# Editing a minibinder against ribonuclease P protein component 2

The target, ribonuclease P protein component 2 from Thermoplasmata: MVPHGAGKKNRHRYIGFIIANTEKKLSRREVNNGIKQAFFTLFKEDKPEHFGVKLVRFNGKEGVLHCFHKHKNDIIRLLQSINKINGEHVKLKTVGTSGTIRSLNKKFFNGRLKR

The starting design, a helical minibinder of 94 residues: NNELVAENRALLAEAKIKLEELRIVAEKYDMESEYLEYREQLIVYQKDFAELAPNPNAIAEKKELRQDLKDIINEAIEVRAEVIAIGEARAAQQ

Co-folded model of the target and the binder:
Amino acid sequence: MVPHGAGKKNRHRYIGFIIANTEKKLSRREVNNGIKQAFFTLFKEDKPEHFGVKLVRFNGKEGVLHCFHKHKNDIIRLLQSINKINGEHVKLKTVGTSGTIRSLNKKFFNGRLKR
Amino acid sequence: NNELVAENRALLAEAKIKLEELRIVAEKYDMESEYLEYREQLIVYQKDFAELAPNPNAIAEKKELRQDLKDIINEAIEVRAEVIAIGEARAAQQ
């Protein structure tokens, strides 16, 4: 079944976060899996793609997650709900949001989050 | 509400101008990737403006779009300056 609004683009929202409560640097894959698991716990029969969820920057401790603007609050709640990734107890702190990666990186990460 | 729609229309027009100014220097200095990202974003903002404008109840959504339009205008201006600086530095090195 083709979803309502197939081919329709939505405004981007980028959410900056920091992984706290651990000194261990997590891999991009570990964080992606943790986000996916949290997504399915909170939103059950929905898909990350429908919310536009994509990890677009990550340096082991700090990252930027994309979503569509209409889901911003839901995805912030998702990130804040994560308390374990790959057996490691963690806390994700959201630091801010922006419509662009450049602005978010400049404002909250002092340019540290390169591609 | 009508004032907000007029404001967003004006910001959308300004964003188009600033992105065209960026496109010119990005193509001149072979940095088109800097332009194309913003072009795609502006296409979506224009679509959202058209969808929101006739809806008098979408005040919060129009305000959010207003901020997004202001942000892309400012970023286009800043990126254009960076593209010029990089392009001129490359040219000076021959």
């Amino acid at each position: 079944m083709v979803p309502h609004g197939a081919g329709k683009k939505n405004r981007h929202r980028y959410i900056g976060f920091i992984i706290a409560n651990t000194e261990k640097k997590l891999s991009r894959r570990e964080v992606n899996n943790g986000i996916k698991q949290a997504f399915f716990t909170l939103f059950k029969e929905d898909k990350p793609e429908h919310f536009g969820v994509k990890l677009v920057r990550f340096n082991g401790k700090e990252g930027v997650l994309h979503c569509f603007h209409k889901h911003k609050n839901d995805i912030i709640r998702l990130l804040q709900s994560i308390n374990k990734i790959n057996g490691e107890h963690v806390k994700l702190k959201t630091v801010g949001t922006s419509g662009t990666i450049r602005s978010l990186n400049k404002k909250f990460f002092n340019g540290r989050l390169k591609r | 509400n009508n004032e907000l729609v007029a404001e967003n229309r004006a910001l959308l027009a300004e964003a188009k101008i600033k992105l065209e100014e960026l496109r010119i220097v990005a193509e001149k200095y072979d940095m088109e990737s800097e332009y194309l990202e913003y072009r795609e974003q502006l296409i979506v903002y224009q679509k959202d403006f058209a969808e929101l404008a006739p809806n008098p109840n979408a005040i919060a959504e129009k305000k959010e779009l207003r901020q997004d339009l202001k942000d892309i205008i400012n970023e286009a201006i800043e990126v254009r300056a960076e593209v010029i600086a990089i392009g001129e530095a490359r040219a000076a090195q021959q």

The target site is rich in positive charge. One part runs from Lys9 through Arg11 to Arg13, and another includes Thr100 and the helical residues Arg102, Lys106 and Lys107. The binder faces it with its second and third helices. Every structure and binding outcome here is computed rather than measured.

Each mutant is compared with the parent sequence, meaning the best design so far. Edited residues always belong to the binder.

## Ile59→Glu

Q: Ile59, on the third helix, has no steady contact with the target. Does an acid here matter?

A: The predicted effect is positive, and Glu59 joins the parent sequence. It makes no steady contact either, but binder Glu61 gains a salt bridge to target Arg11. Extra negative charge may suit this basic surface.

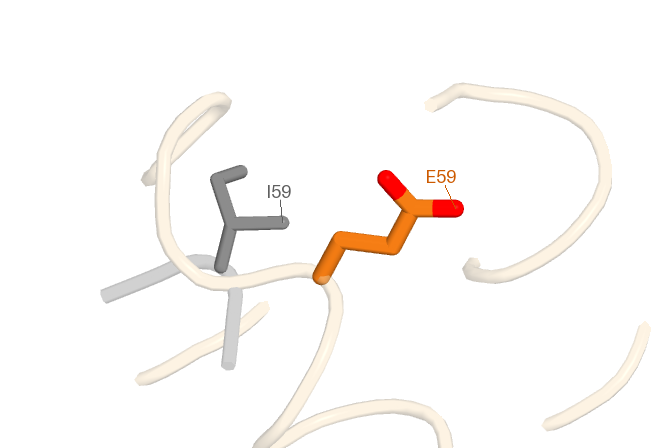
Ile59→Glu, with the old side chain gray and the new one orange; target residues, blue in these close-ups, are too distant to appear. Here and below, any dashes link polar atoms that lie close in one sampled model; the text follows the consensus of the predictions, so the two can differ.

## Ala10→Ser/Val44→Ala

Q: Ala10 makes no lasting contact, while Val44, on the second helix, rests against target Lys9, Asn10 and Arg11. How do serine and alanine fare?

A: Predicted binding is much weaker, and no reliable complex emerges. Alanine may be too small to support the target loop, though the edits are not tested separately.

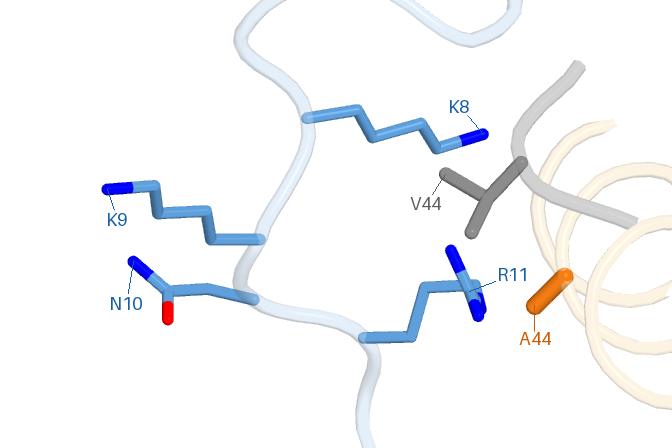
Val44→Ala, with target Lys8, Lys9, Asn10 and Arg11.

## Ile43→Glu/Lys47→Phe

Q: Ile43 does not engage the target, whereas Lys47 lies against target Lys9 and hydrogen-bonds to its backbone. What follows from changing both?

A: The mutant comes out behind in the prediction. Glu43 forms a salt bridge with target Lys9, but Phe47 finds no partner. The new bridge may not make up for the lost contacts.

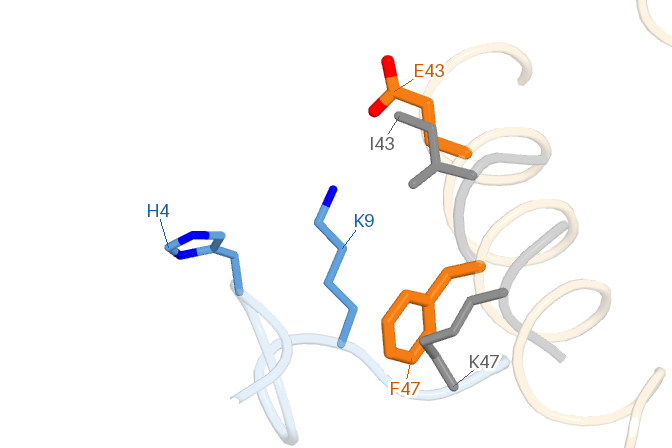
Ile43→Glu/Lys47→Phe, with target His4 and Lys9.

## Val44→Phe/Glu75→Asp

Q: Val44 sits against the target's Lys9–Arg11 loop, and Glu75, on the third helix, contacts target Thr100, Arg102 and Ser103. What about a bigger hydrophobe and a shorter acid?

A: The pair is computed to be favorable, and both edits carry forward. Phe44 covers the same loop, while Asp75 hydrogen-bonds to target Thr100 and Ser103 and leans on Arg102. Binder Gln41 and Glu64 gain hydrogen bonds to target Gly99 and His69, respectively, although Glu61 loses its bridge. Either edit could be improving the fit.

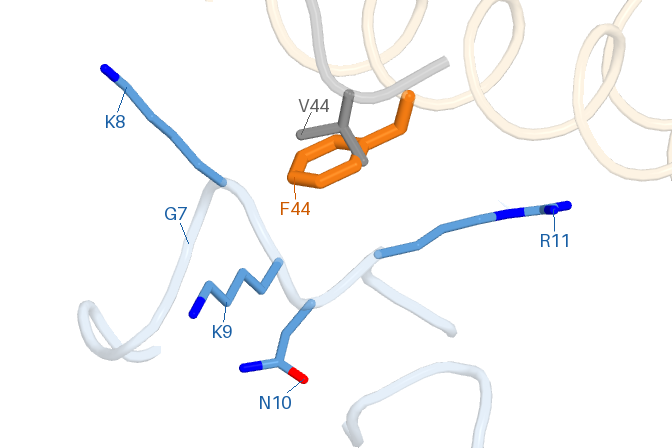
Val44→Phe, with target residues Gly7 through Arg11.

## Gln41→Asn/Lys47→Phe

Q: Gln41 hydrogen-bonds to the backbone of target Gly99, and Lys47 now has no steady partner. How does this pair do?

A: Predicted binding is stronger, so both edits enter the parent sequence. Asn41 only grazes target Gly99 and Thr100, and binder Asp75 loses its bond to Ser103. Phe47 now lies against target Lys9, whose long carbon chain may suit a ring. Its earlier showing suggests that context matters.

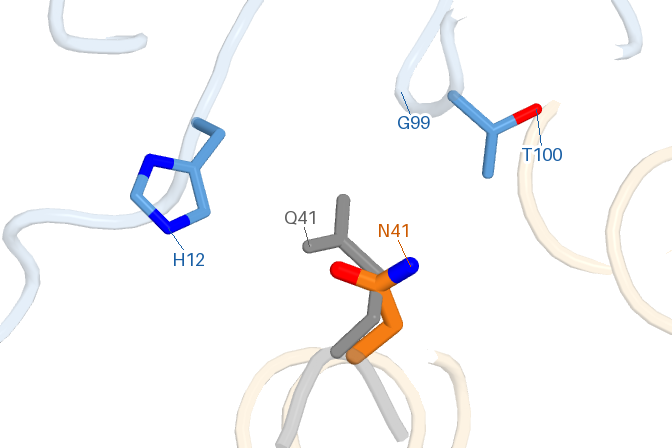
Gln41→Asn, with target His12, Gly99 and Thr100.

## Tyr45→Leu/Glu82→Arg

Q: Tyr45 presses against target Arg11, and Glu82 forms a salt bridge with target Arg102. What happens with leucine and arginine?

A: The predicted effect is strongly negative, with no dependable binding arrangement. Losing the ring and aiming a positive charge at an arginine are both plausible causes.

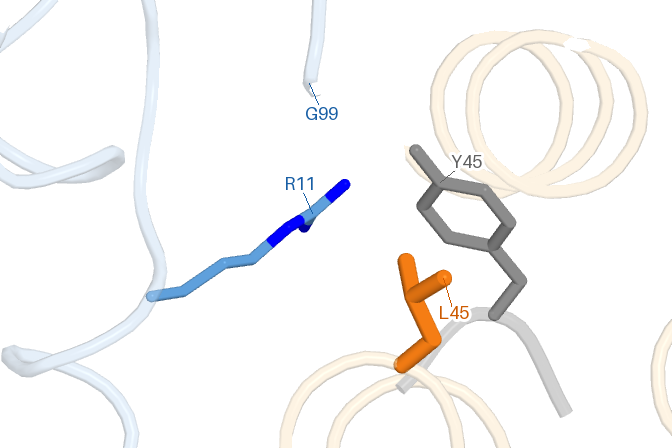
Tyr45→Leu, with target Arg11 and Gly99.

## Glu64→Tyr/Asp68→Glu

Q: Both of these third-helix acids pair with target Arg11 and Arg13, and Glu64 also reaches His69 and Lys72. What does reshaping them do?

A: This mutant falls far behind in the prediction, and its placement becomes uncertain. Tyrosine removes a charge and glutamate lengthens a side chain, so either could upset the salt-bridge network.

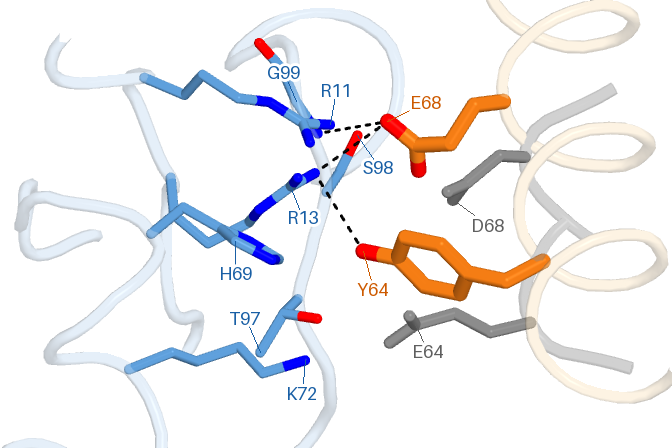
Glu64→Tyr/Asp68→Glu, with target residues including Arg11, Arg13, His69 and Lys72.

## Ser33→Gly/Lys62→Leu

Q: Neither Ser33, on the second helix, nor Lys62, on the third, holds on to the target. Do these edits register?

A: They come out ahead in the prediction, and both are kept. The new residues also make no steady contact, so the interface offers no direct explanation. Removing a positive charge might help.

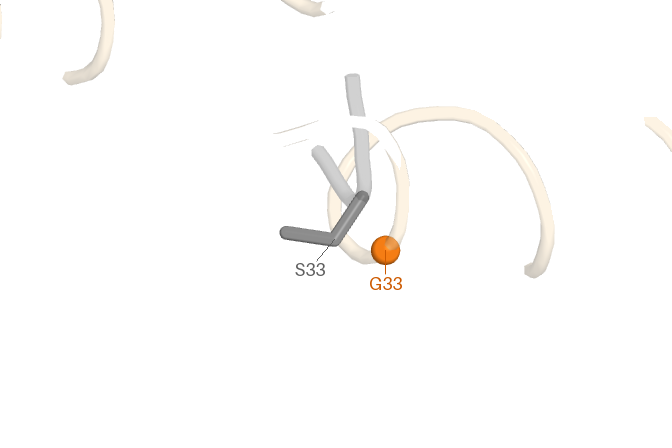
Ser33→Gly, with no target residue near enough to draw.

## Asn2→Lys/Asn41→Gln

Q: Asn2 has no target partner, and Asn41 just brushes target His12, Gly99 and Thr100. What comes of adding lysine and restoring glutamine?

A: The combination is computed to be highly unfavorable. Yet Gln41 recovers its bond to the target Gly99 backbone, and binder Asp75 regains Ser103. The contacts do not explain the drop, and Lys2, though unpartnered, could contribute.

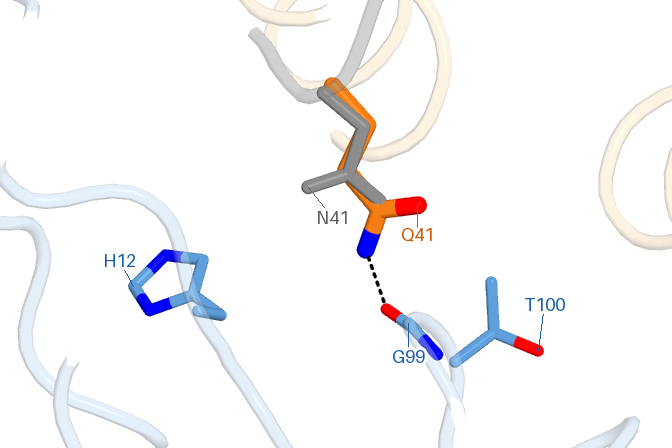
Asn41→Gln, with target His12, Gly99 and Thr100.

## Glu40→Arg/Phe47→Tyr

Q: Glu40 hydrogen-bonds to target His12, while Phe47 has no steady contact in the current parent sequence. How do arginine and tyrosine compare?

A: Predicted binding is weaker. Arg40 keeps the bond and also lies against His12, and Tyr47 meets target Gly7. Reversing a charge near so many basic residues may outweigh that packing.

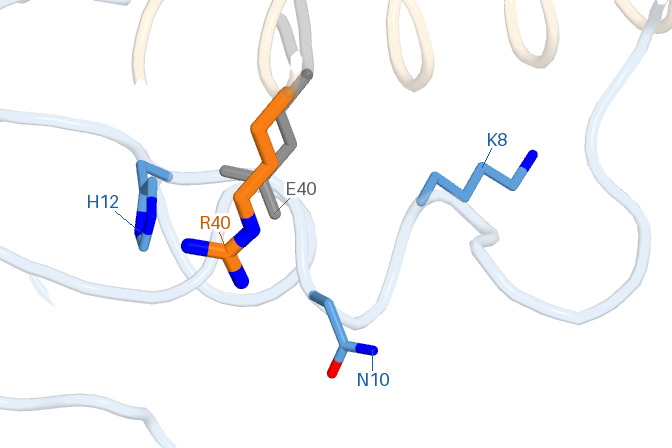
Glu40→Arg, with target Lys8, Asn10 and His12.

## Glu3→Ala/Phe44→Glu

Q: Glu3 makes no lasting contact, and Phe44 covers target Lys9, Asn10 and Arg11. What if the first loses a charge and the second gains one?

A: The predicted effect is negative. Ala3 stays unengaged, and Glu44 settles against target Lys8 instead. The loop probably prefers a hydrophobic partner here, although the edit at position 3 may matter too.

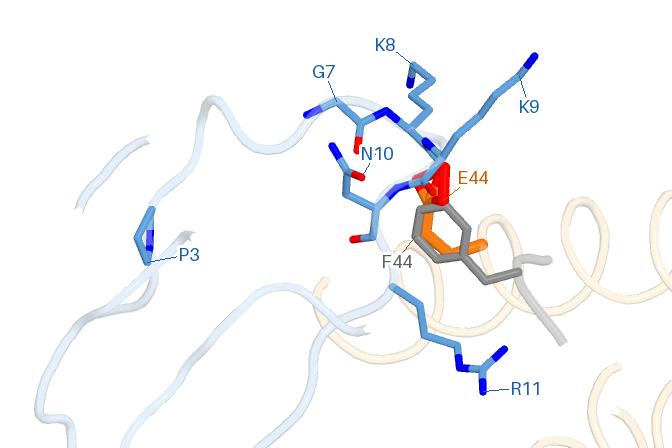
Phe44→Glu, with target Pro3 and Gly7 through Arg11.

## Glu21→Lys/Phe44→Val

Q: Glu21, on the first helix, has no target contact, and Phe44 still covers the loop. What do lysine and the original valine bring?

A: Predicted binding is essentially unchanged, and the parent sequence stays. Val44 touches target Lys9 and Arg11 but not Asn10. Binder Glu40 gains a bridge to Lys9, and Glu61 and Glu64 to Arg11, while Glu64 loses its bond to His69. Valine appears to be an adequate hydrophobe here.

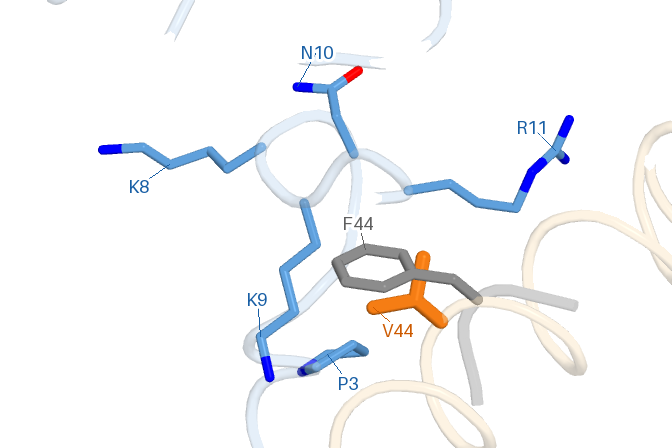
Phe44→Val, with target Pro3 and Lys8 through Arg11.

## Glu61→Thr

Q: Glu61 only skims target His69. How much does it count?

A: Threonine is computed to be unfavorable. It makes no steady contact, although binder Asp48 adds packing against target Arg11 and Glu64 adds a bridge to it. Glu61 may contribute through longer-range attraction.

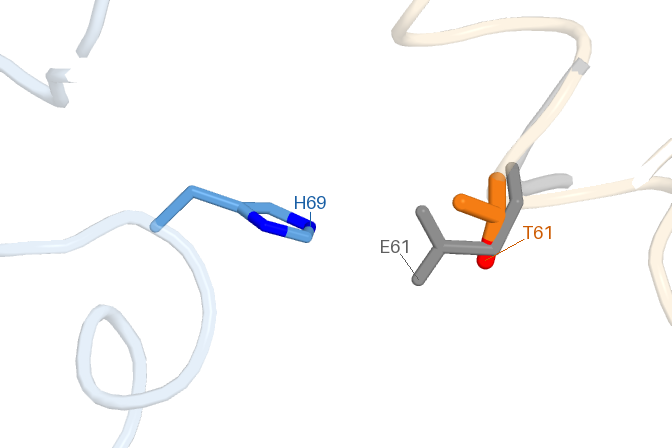
Glu61→Thr, with target His69.

## Tyr45→Arg

Q: The ring of Tyr45 lies against target Arg11. How does arginine do there?

A: Predicted binding is far weaker. Arg45 brings positive charge close to target Arg11 and Arg13, and binder Asp68 loses its Arg11 bridge. Repulsion probably compounds the loss of the ring.

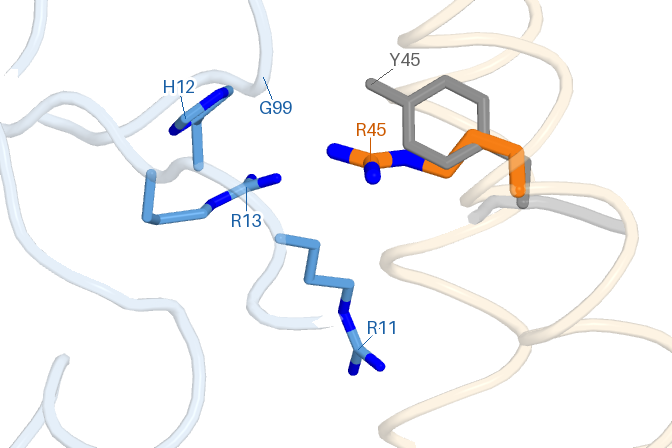
Tyr45→Arg, with target Arg11, His12, Arg13 and Gly99.

## Asn41→Ser/Leu65→Asp

Q: Asn41 lightly touches target His12, Gly99 and Thr100, and Leu65 grazes target Arg11. What do serine and another acid do?

A: The mutant comes out well behind in the prediction. Ser41 brushes target His12 and Tyr14. Asp65 forms a salt bridge with Arg11, but binder Asp48 and Asp68 lose theirs, suggesting that the newcomer competes with them.

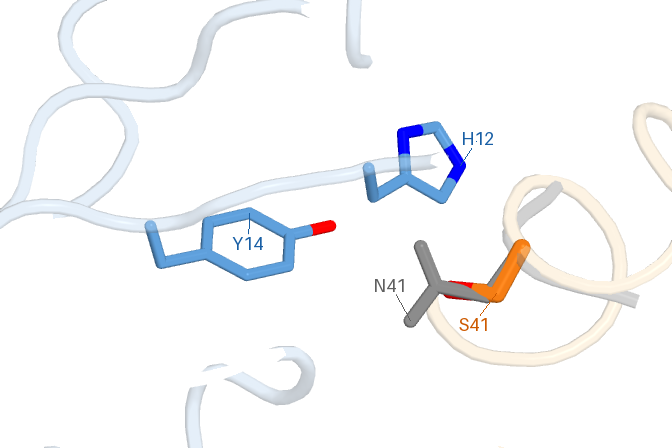
Asn41→Ser, with target His12 and Tyr14 and the old binder overlaid on the new pose.

## Glu37→Phe/Asp71→Gln

Q: Glu37 has no steady partner, while Asp71 rests on target Ser103 and pairs with Lys107. What happens when both turn neutral?

A: The predicted effect is sharply negative. Phe37 nestles against target Tyr14 and Ile101, and Gln71 keeps Ser103, but the Lys107 bridge disappears and binder Phe44 loses Lys9. The added packing apparently cannot replace the charges.

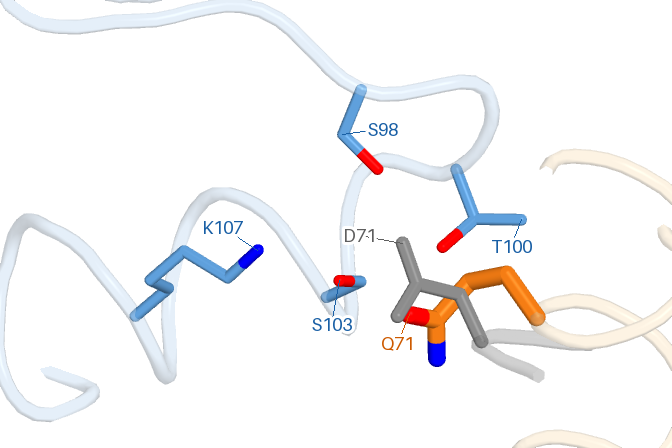
Asp71→Gln, with target Ser98, Thr100, Ser103 and Lys107.

## Tyr45→Glu

Q: Tyr45 rests on the positively charged target Arg11. How does an opposite charge compare?

A: It is computed to be very unfavorable. Glu45 finds no partner and the binder shifts, with its Glu37 reaching target Arg57 and Arg115. Binder Phe44 loses Lys9 and Asn10, and Asp48 loses its Arg11 bridge. Since either charge fares poorly, the tyrosine ring is probably what matters.

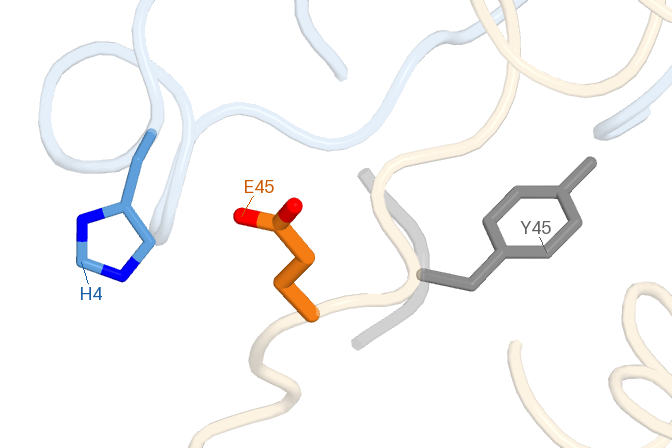
Tyr45→Glu, with target His4 and the old binder overlaid on the new pose.

## Arg9→Ile/Asp48→Tyr

Q: Binder Arg9 has no target contact, and Asp48 forms a salt bridge with target Arg11. What do isoleucine and tyrosine offer?

A: Predicted binding is weaker. Ile9 stays unengaged, Tyr48 lies against Arg11, and binder Phe44 loses target Asn10. Packing seems a poor substitute for this bridge, though the edits are not separated.

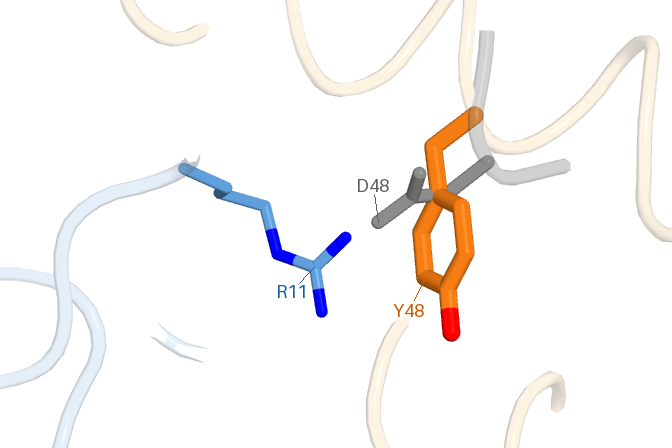
Asp48→Tyr, with target Arg11.

## What this target wants

The best design carries Ser33→Gly/Gln41→Asn/Val44→Phe/Lys47→Phe/Ile59→Glu/Lys62→Leu/Glu75→Asp. It comes out far ahead of the start in the prediction, with a confidently modelled interface.

Its sequence: NNELVAENRALLAEAKIKLEELRIVAEKYDMEGEYLEYRENLIFYQFDFAELAPNPNAEAELKELRQDLKDIINDAIEVRAEVIAIGEARAAQQ

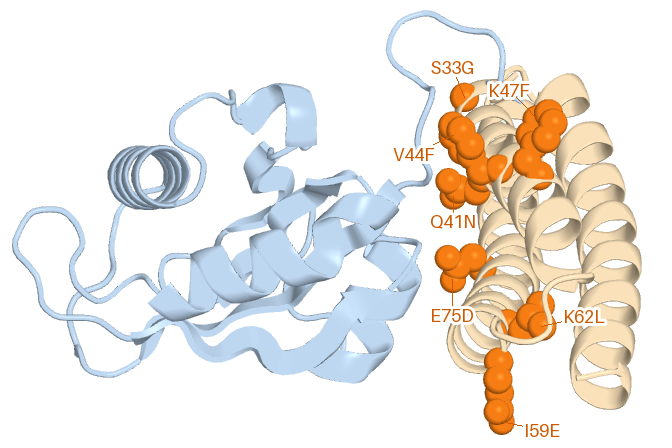
The final complex, with the target pale blue, the binder pale orange and side chains that differ from the start as orange spheres.

The predictions favor a hydrophobic patch flanked by well-placed acids. On the binder's second helix, that means phenylalanine or valine at 44 against the target's Lys9–Arg11 loop, Tyr45 against Arg11, Asp48 pairing with Arg11, and Glu40 bonding to His12.

On the third helix, they favor keeping Glu64 for target Arg13, His69 and Lys72, Asp68 for Arg11 and Arg13, and Asp71 for Lys107. Further along, binder Asp75 bonds to target Thr100, while Glu78, Val79 and Glu82 gather around Arg102, with Glu78 also reaching Lys106. Many of these positions change only in pairs or not at all, so their individual importance is less certain.

The predictions argue against replacing Tyr45, making position 44 tiny or charged, and swapping interface acids for neutral or basic residues. They also caution against crowding another acid onto target Arg11, since a new salt bridge can come at the cost of existing ones.